Biochemist: The target is the acetoacetate metabolism regulator of Escherichia coli, a two-component response regulator.

Target sequence: MTAINRILIVDDEDNVRRMLSTAFALQGFETNCANNGRTALHLFADIHPDVVLMDIRMPRWTASRH

Starting nanobody, numbered sequentially along the chain: QVQLQESGGGLVQAGGSLRLSCTYSGQTSSIDLLGWFRQAPGKERETVATIYTDDGSTQYADAVKGRFTISRDNAKDTVYLEMNSLKPEDTAVYYCASVIRSSSGGSRRNWGQGTQVTVSS

Computed backbone of the complex, before any changes:
Amino acid sequence: MTAINRILIVDDEDNVRRMLSTAFALQGFETNCANNGRTALHLFADIHPDVVLMDIRMPRWTASRH
Amino acid sequence: QVQLQESGGGLVQAGGSLRLSCTYSGQTSSIDLLGWFRQAPGKERETVATIYTDDGSTQYADAVKGRFTISRDNAKDTVYLEMNSLKPEDTAVYYCASVIRSSSGGSRRNWGQGTQVTVSS
């Protein structure tokens, strides 16, 4: 049985990437990080992540997805 | 990589105290977080206490707040868990853990071998 193990975190803020990367690693996930979408696309092709998390910040989430 | 070695476990009476030690070695500059986890028989491994290497901030599980203290001695590459007022429900294998950041910015968790703590009534 194969569990979800790899997460790609994409965010342009260093502190957010580090916080999320550490939090998921504490839970046993293997994380990889990109600070922009172009790097993220290259990394996605190389590592085949199980989940991608993008641009997760409070101001962005509260600003709506219009 | 980073290697972790725990020590200090043992048998202790309820109400007693123990101090666990974990030495870390290898590429220690890549460690973002050190912590202690525990696993009782038949239960999932759970976080006990963590300490961040950049600012020394700590976090504790509710069950151990006020009784356990995590601390780090940078000169000895050692993280400690001081356990006071021990209860039978603290009986578990205690694991040292590290979160290691790669040069590409990704992270993964690494375990030590574990040390048994047994608290008898």

All structures and binding effects here are computed predictions rather than laboratory measurements.

Do Asp32Gly in the nanobody's CDR1 and Thr50Asp in CDR2 improve the fit to the target?

Structural biologist: No, predicted binding worsens greatly, and no reliable complex emerges. Asp32 forms a salt bridge with the target's Arg18, and Thr50 rests against its Leu26. Removing that bridge and placing a charge beside a leucine could each be costly. The starting design remains the current lead.

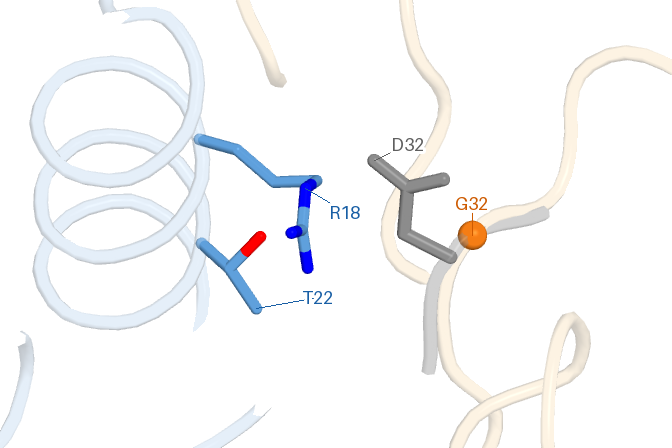
Asp32Gly near the target's Arg18 and Thr22, with old side chains gray, new ones orange and target residues blue in the close-ups. Each close-up shows one of several predicted models, with close polar atoms joined by dashes; the text goes by what most predictions agree on, which may be fewer bonds.

Biochemist: Are Gly106Tyr and Arg109Ala, both in CDR3, favourable or unfavourable?

Structural biologist: Favourable, by prediction, so this candidate becomes the current lead. Gly106 only grazes the target, whereas tyrosine packs against its Ser21, Thr22 and Cys33 and makes a backbone hydrogen bond with its Thr31. Ala109 keeps the arginine's packing on the target's Leu26, trading a hydrogen bond to that residue for a backbone bond with Ala25. Either substitution could account for the gain.

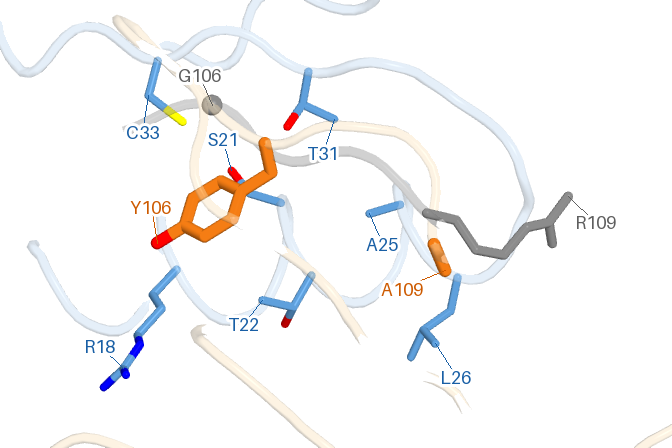
Gly106Tyr and Arg109Ala with the target's Ser21, Thr22, Ala25, Leu26, Thr31 and Cys33.

Biochemist: Is the Ala109Gln candidate worse than the current lead?

Structural biologist: Yes, it is predicted to be far worse, with no dependable binding arrangement. Alanine sits close against the target's Ala25 and Leu26, where a polar amide may fit poorly. Size alone cannot explain it, since the starting design accommodates arginine. Ala109 stays.

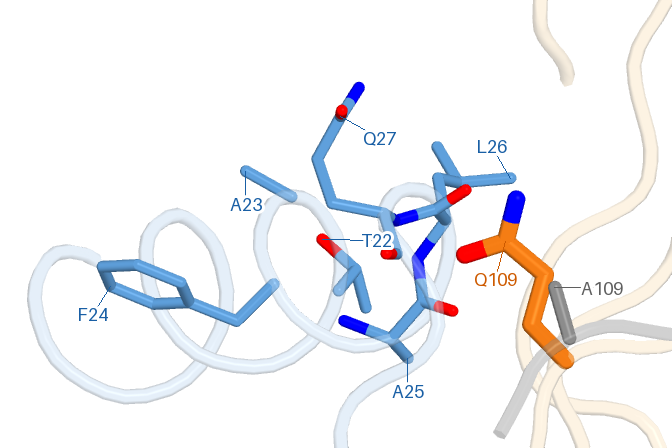
Ala109Gln, overlaid on the earlier design's pose, near the target's Ala25, Leu26 and Gln27.

Biochemist: How should Tyr106Ile with Arg108His rank against the current lead?

Structural biologist: Below it in predicted binding, so neither is kept. Isoleucine touches the target's Asn32 instead of the tyrosine's broader patch. Histidine, shorter and mostly uncharged, loses Arg108's salt bridge with the target's Glu30 and its hold on Gly28 and Phe29. The two effects cannot be separated.

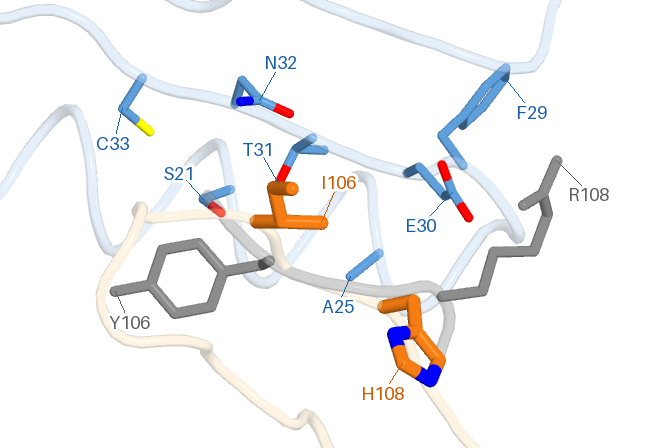
Tyr106Ile and Arg108His near the target's Ser21, Phe29, Glu30 and Asn32.

Biochemist: I'm thinking about Asp54Gly in CDR2. Worth it?

Structural biologist: Probably not; binding is predicted to fall. Glycine cannot replace Asp54's salt bridge with the target's Arg18, and the bridge from the binder's Asp32 disappears too. The aspartates seem to hold that arginine together, and Asp54 stays.

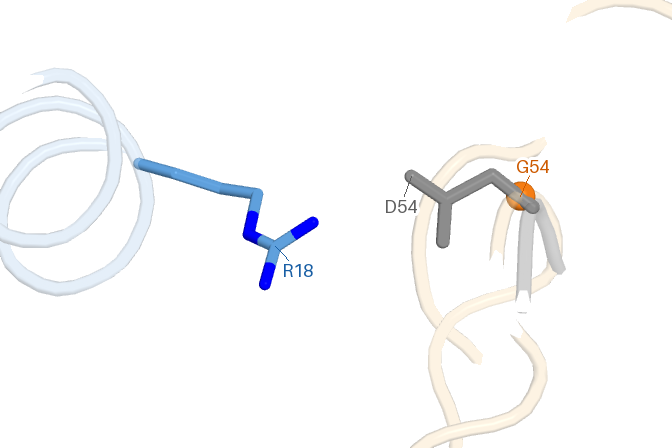
Asp54Gly beside the target's Arg18.

Biochemist: Does Ser104Arg in CDR3 improve complementarity?

Structural biologist: No, predicted binding is essentially unchanged. Arginine keeps the backbone bond with the target's Cys33, packs on its Leu43 and forms a salt bridge with its Asp46, but loses serine's hydrogen bond to Asn32. These may offset each other. The current lead keeps serine.

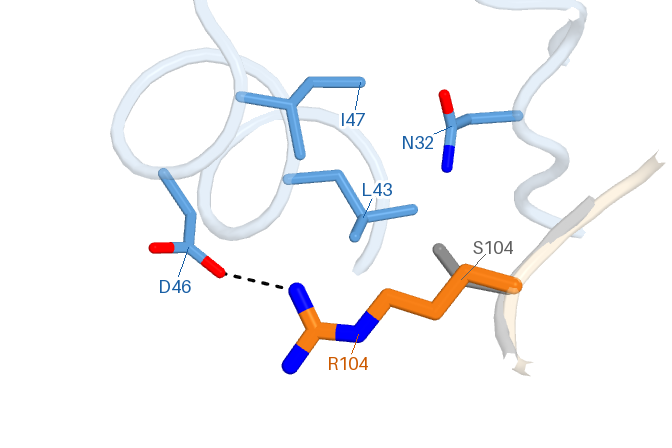
Ser104Arg near the target's Asn32, Leu43 and Asp46.

Biochemist: Would you call Asp32Ser with Asp54Asn favourable or unfavourable?

Structural biologist: Unfavourable in the predictions, so both aspartates stay. Their salt bridges with the target's Arg18 vanish: Ser32 has no lasting contact and Asn54 merely brushes it. Asparagine is nearly aspartate's shape, which suggests that charge matters here.

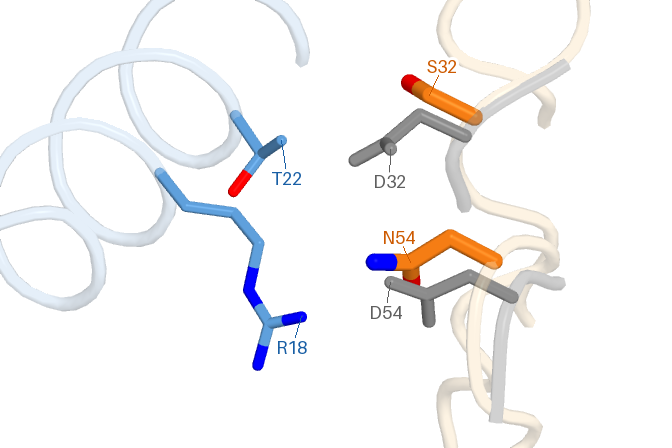
Asp32Ser and Asp54Asn near the target's Arg18 and Thr22.

Biochemist: Is Asp54Tyr with Ser104Asp worse than the current lead?

Structural biologist: Yes, predicted binding is weaker, and both are dropped. Tyr54 packs on and hydrogen-bonds to the target's Arg18, but both salt bridges there are lost. Asp104 keeps the backbone bond with the target's Cys33 and touches Leu43, though its charge may sit badly near Asp46. Either could contribute.

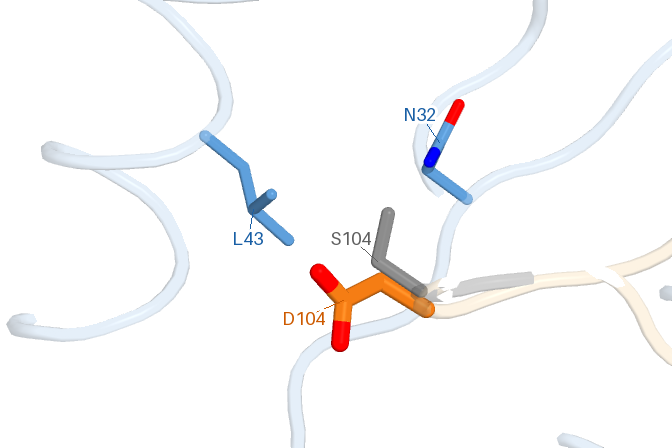
Ser104Asp near the target's Asn32 and Leu43.

Biochemist: Where does Ser107Ala in CDR3 rank?

Structural biologist: Above the current lead in predicted binding, and it takes over. Ser107 only skims the target's Ala25 and Phe29, while alanine pairs its backbone with Thr31 in a target strand. The binder's Arg101 also gains contacts with the target's Arg18 and Ser21, although Val99 loses some packing. Shedding the hydroxyl may let the loop settle differently.

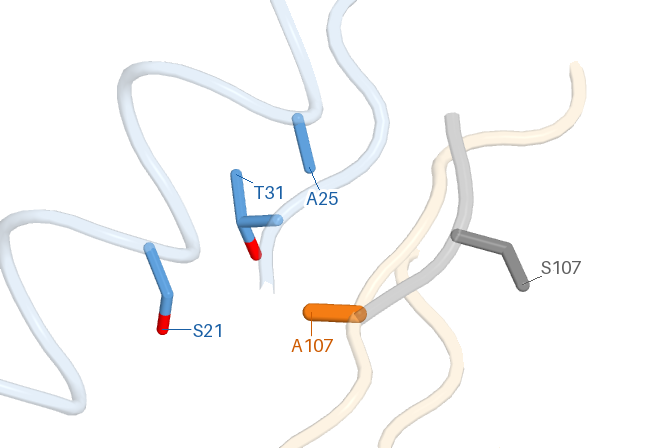
Ser107Ala with the target's Ser21, Ala25 and Thr31.

Biochemist: Is Asp55Ser in CDR2 worth making?

Structural biologist: Not for binding; no change is expected. Unlike its neighbour Asp54, this position makes no persistent contact with the target as either residue. The current lead stands.

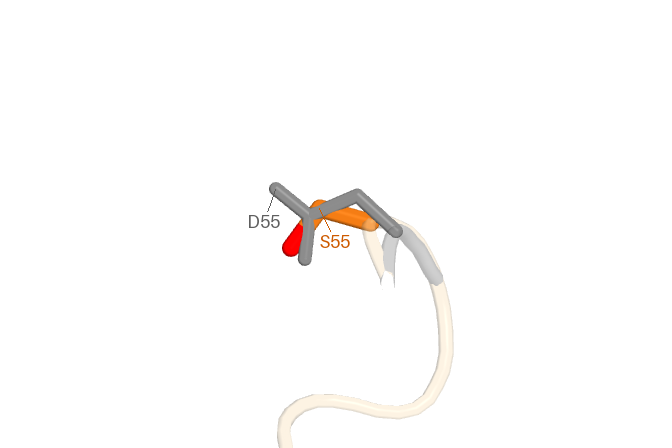
Asp55Ser, with no target residue close enough to draw.

Biochemist: Do Arg101Glu and Tyr106Leu, both in CDR3, improve the fit?

Structural biologist: No, predicted binding falls sharply, and the complex becomes uncertain. Glutamate might seem a better partner for the target's Arg18, but Arg101 packs against that residue despite their like charges and hydrogen-bonds to the target's Ser21 and Thr22. Leucine also removes the ring that now rests on the target's Glu30. Either loss could matter, and neither substitution is kept.

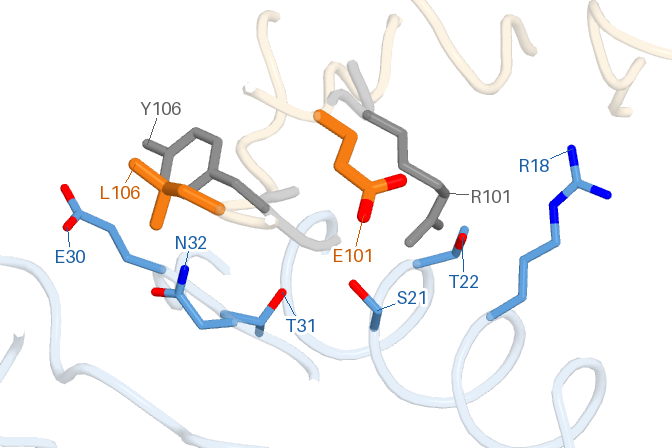
Arg101Glu and Tyr106Leu near the target's Arg18, Ser21, Thr22 and Glu30.

Biochemist: Are Ser102Gly and Ser104Arg together favourable or unfavourable?

Structural biologist: Favourable as modelled, making this the current lead. Ser104 by now hardly reaches the target's Cys33; arginine restores the backbone bond there and engages Asn32, Leu43 and Asp46. Position 102 makes no stable contact either way, though glycine may help the loop bend. Since Ser104Arg alone looks neutral in the earlier lead, the gain may depend on Gly102 or Ala107.

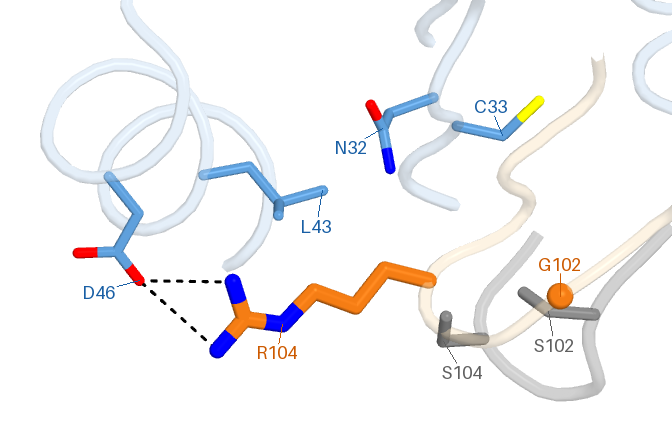
Ser102Gly and Ser104Arg with the target's Asn32, Cys33, Leu43 and Asp46.

Biochemist: Is the Val99Leu candidate, also in CDR3, worse than the current lead?

Structural biologist: Yes, it is predicted to be worse. Valine packs on the target's Leu26, whereas leucine meets Thr22 and Ala25 instead. The binder's Ala107 and Ala109 both lose packing, suggesting that the longer side chain displaces the loop. Val99 stays.

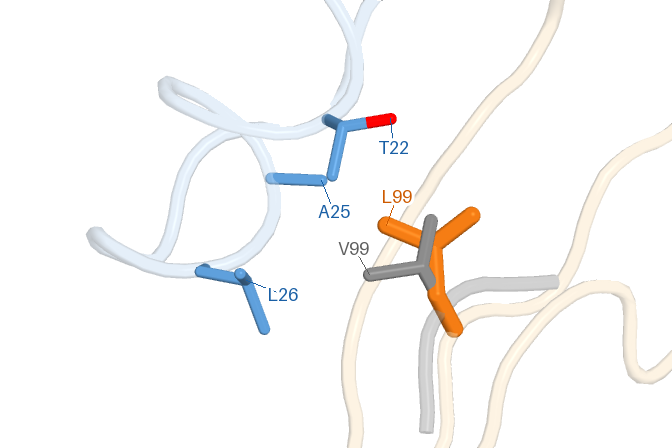
Val99Leu beside the target's Thr22, Ala25 and Leu26.

Biochemist: How does Ala107Val with Arg108Tyr rank?

Structural biologist: Far below the current lead in predicted binding, so it is set aside. Valine keeps alanine's contacts with the target's Ser21 and Thr31, but tyrosine loses arginine's contact with Glu30. The binder's Arg104 also lets go of the target's Cys33 and Leu43. Lost charge pairing or added bulk could be responsible.

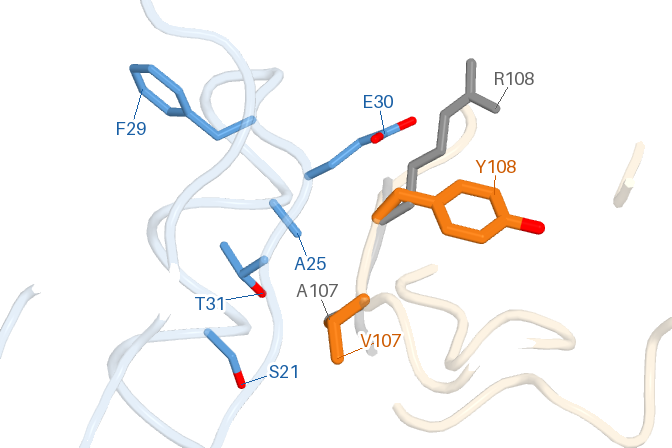
Ala107Val and Arg108Tyr near the target's Ser21, Phe29, Glu30 and Thr31.

Biochemist: What about Ser103Val with Ala109Tyr in CDR3? Worth it?

Structural biologist: Probably not; a large loss of binding is predicted, with no trustworthy placement on the target. Ser103 is barely in contact with the target's Asn32, while Ala109 nestles against its Ala25 and Leu26. A rigid ring there is the likelier problem, though valine could contribute. Both are dropped.

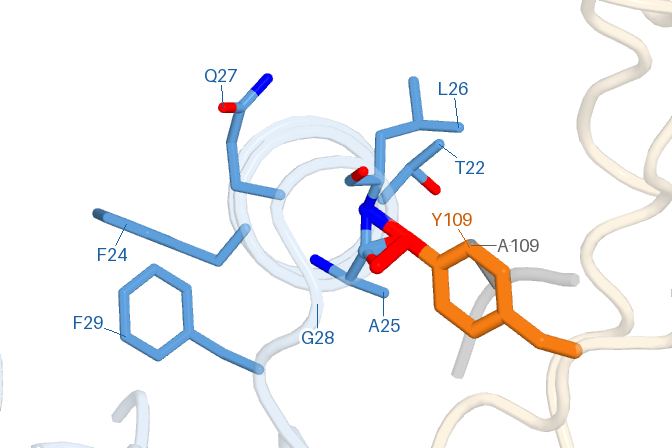
Ala109Tyr near the target's Ala25, Leu26 and Phe29.

Biochemist: Does Ser103Gly improve complementarity?

Structural biologist: No, computed binding is about the same. Serine and glycine both just graze the target's Asn32, so the hydroxyl seems to add little. The current lead is unchanged.

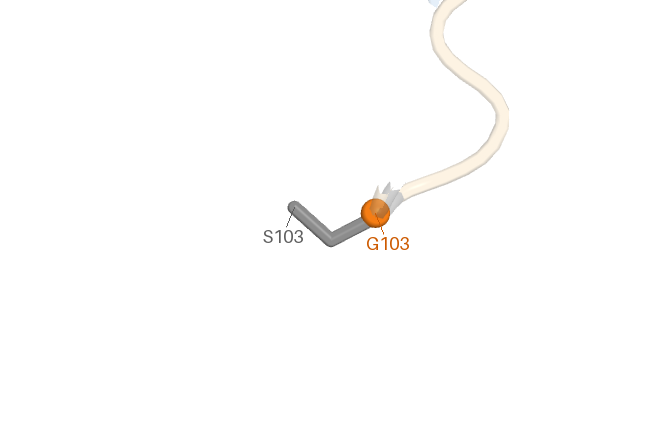
Ser103Gly, with no target residue near enough to show.

Biochemist: Is Arg101Val favourable or unfavourable?

Structural biologist: It is predicted to be unfavourable. Valine is short and nonpolar, and loses the packing on the target's Arg18 and the hydrogen bonds to its Ser21 and Thr22. Those contacts apparently outweigh any repulsion between the arginines, so Arg101 stays.

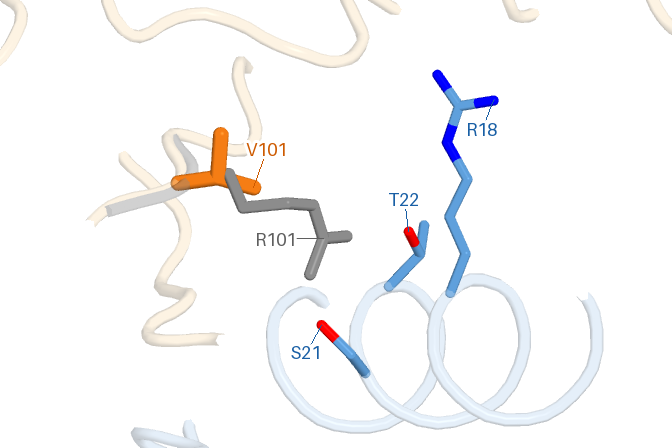
Arg101Val near the target's Arg18, Ser21 and Thr22.

Biochemist: Is Arg104Ser with Ala109Gln worse than the current lead?

Structural biologist: Yes, far worse by prediction, with no convincing complex, so neither is adopted. Serine cannot make arginine's salt bridge with the target's Asp46, and glutamine replaces the alanine against its Ala25 and Leu26. Earlier leads tolerate Ser104, whereas Ala109Gln is disruptive alone, making glutamine the stronger suspect.

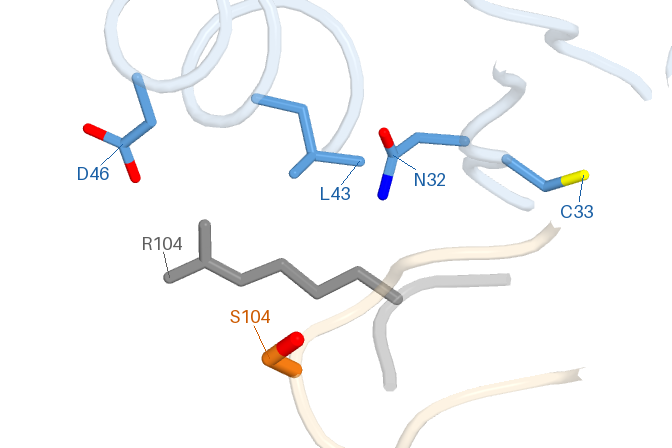
Arg104Ser, overlaid on the earlier design's pose, near the target's Asn32, Cys33, Leu43 and Asp46.

Biochemist: Which design is best overall?

Structural biologist: The one carrying Ser102Gly, Ser104Arg, Gly106Tyr, Ser107Ala and Arg109Ala, all in CDR3. It is predicted to bind far better than the start, with a confidently modelled interface.

Final sequence: QVQLQESGGGLVQAGGSLRLSCTYSGQTSSIDLLGWFRQAPGKERETVATIYTDDGSTQYADAVKGRFTISRDNAKDTVYLEMNSLKPEDTAVYYCASVIRGSRGYARANWGQGTQVTVSS

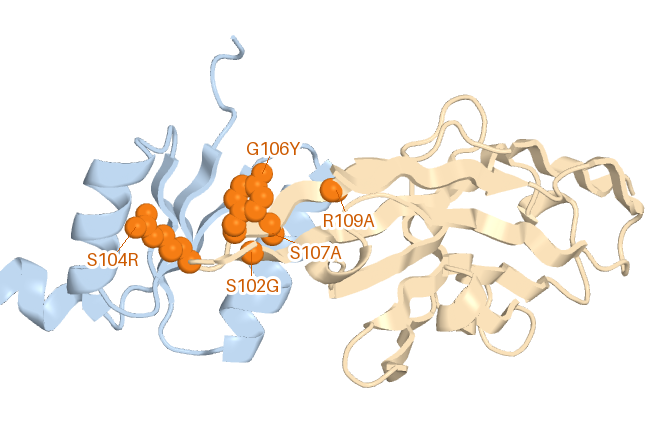
The whole final complex, with the target pale blue, the binder pale orange and side chains that differ from the start as orange spheres.

Biochemist: What does this target want from a binder?

Structural biologist: Around the target's helical Arg18, the predictions favour negative charges from Asp32 and Asp54, packing from Tyr52, and a long, hydrogen-bonding Arg101 that also reaches the target's Ser21 and Thr22. The target's Leu26 suits hydrophobic cover from Val99, Ala109 and the framework's Phe37 and Trp111.

Along the target's strand from Glu30 to Cys33, they favour backbone pairing through Arg104 and a small Ala107, with Tyr106 and Arg108 against Glu30. Arg104 also reaches the target's Asp46, though its benefit appears to depend on the surrounding loop. The binder's positions 55 and 103 tolerate the small replacements tried.

The predictions argue against removing the charge at 54, shortening Arg101, enlarging Val99 or putting glutamine at 109. Tyrosine at 109 and replacements for Asp32, Tyr106 or Arg108 also look risky, though that evidence comes only from paired substitutions.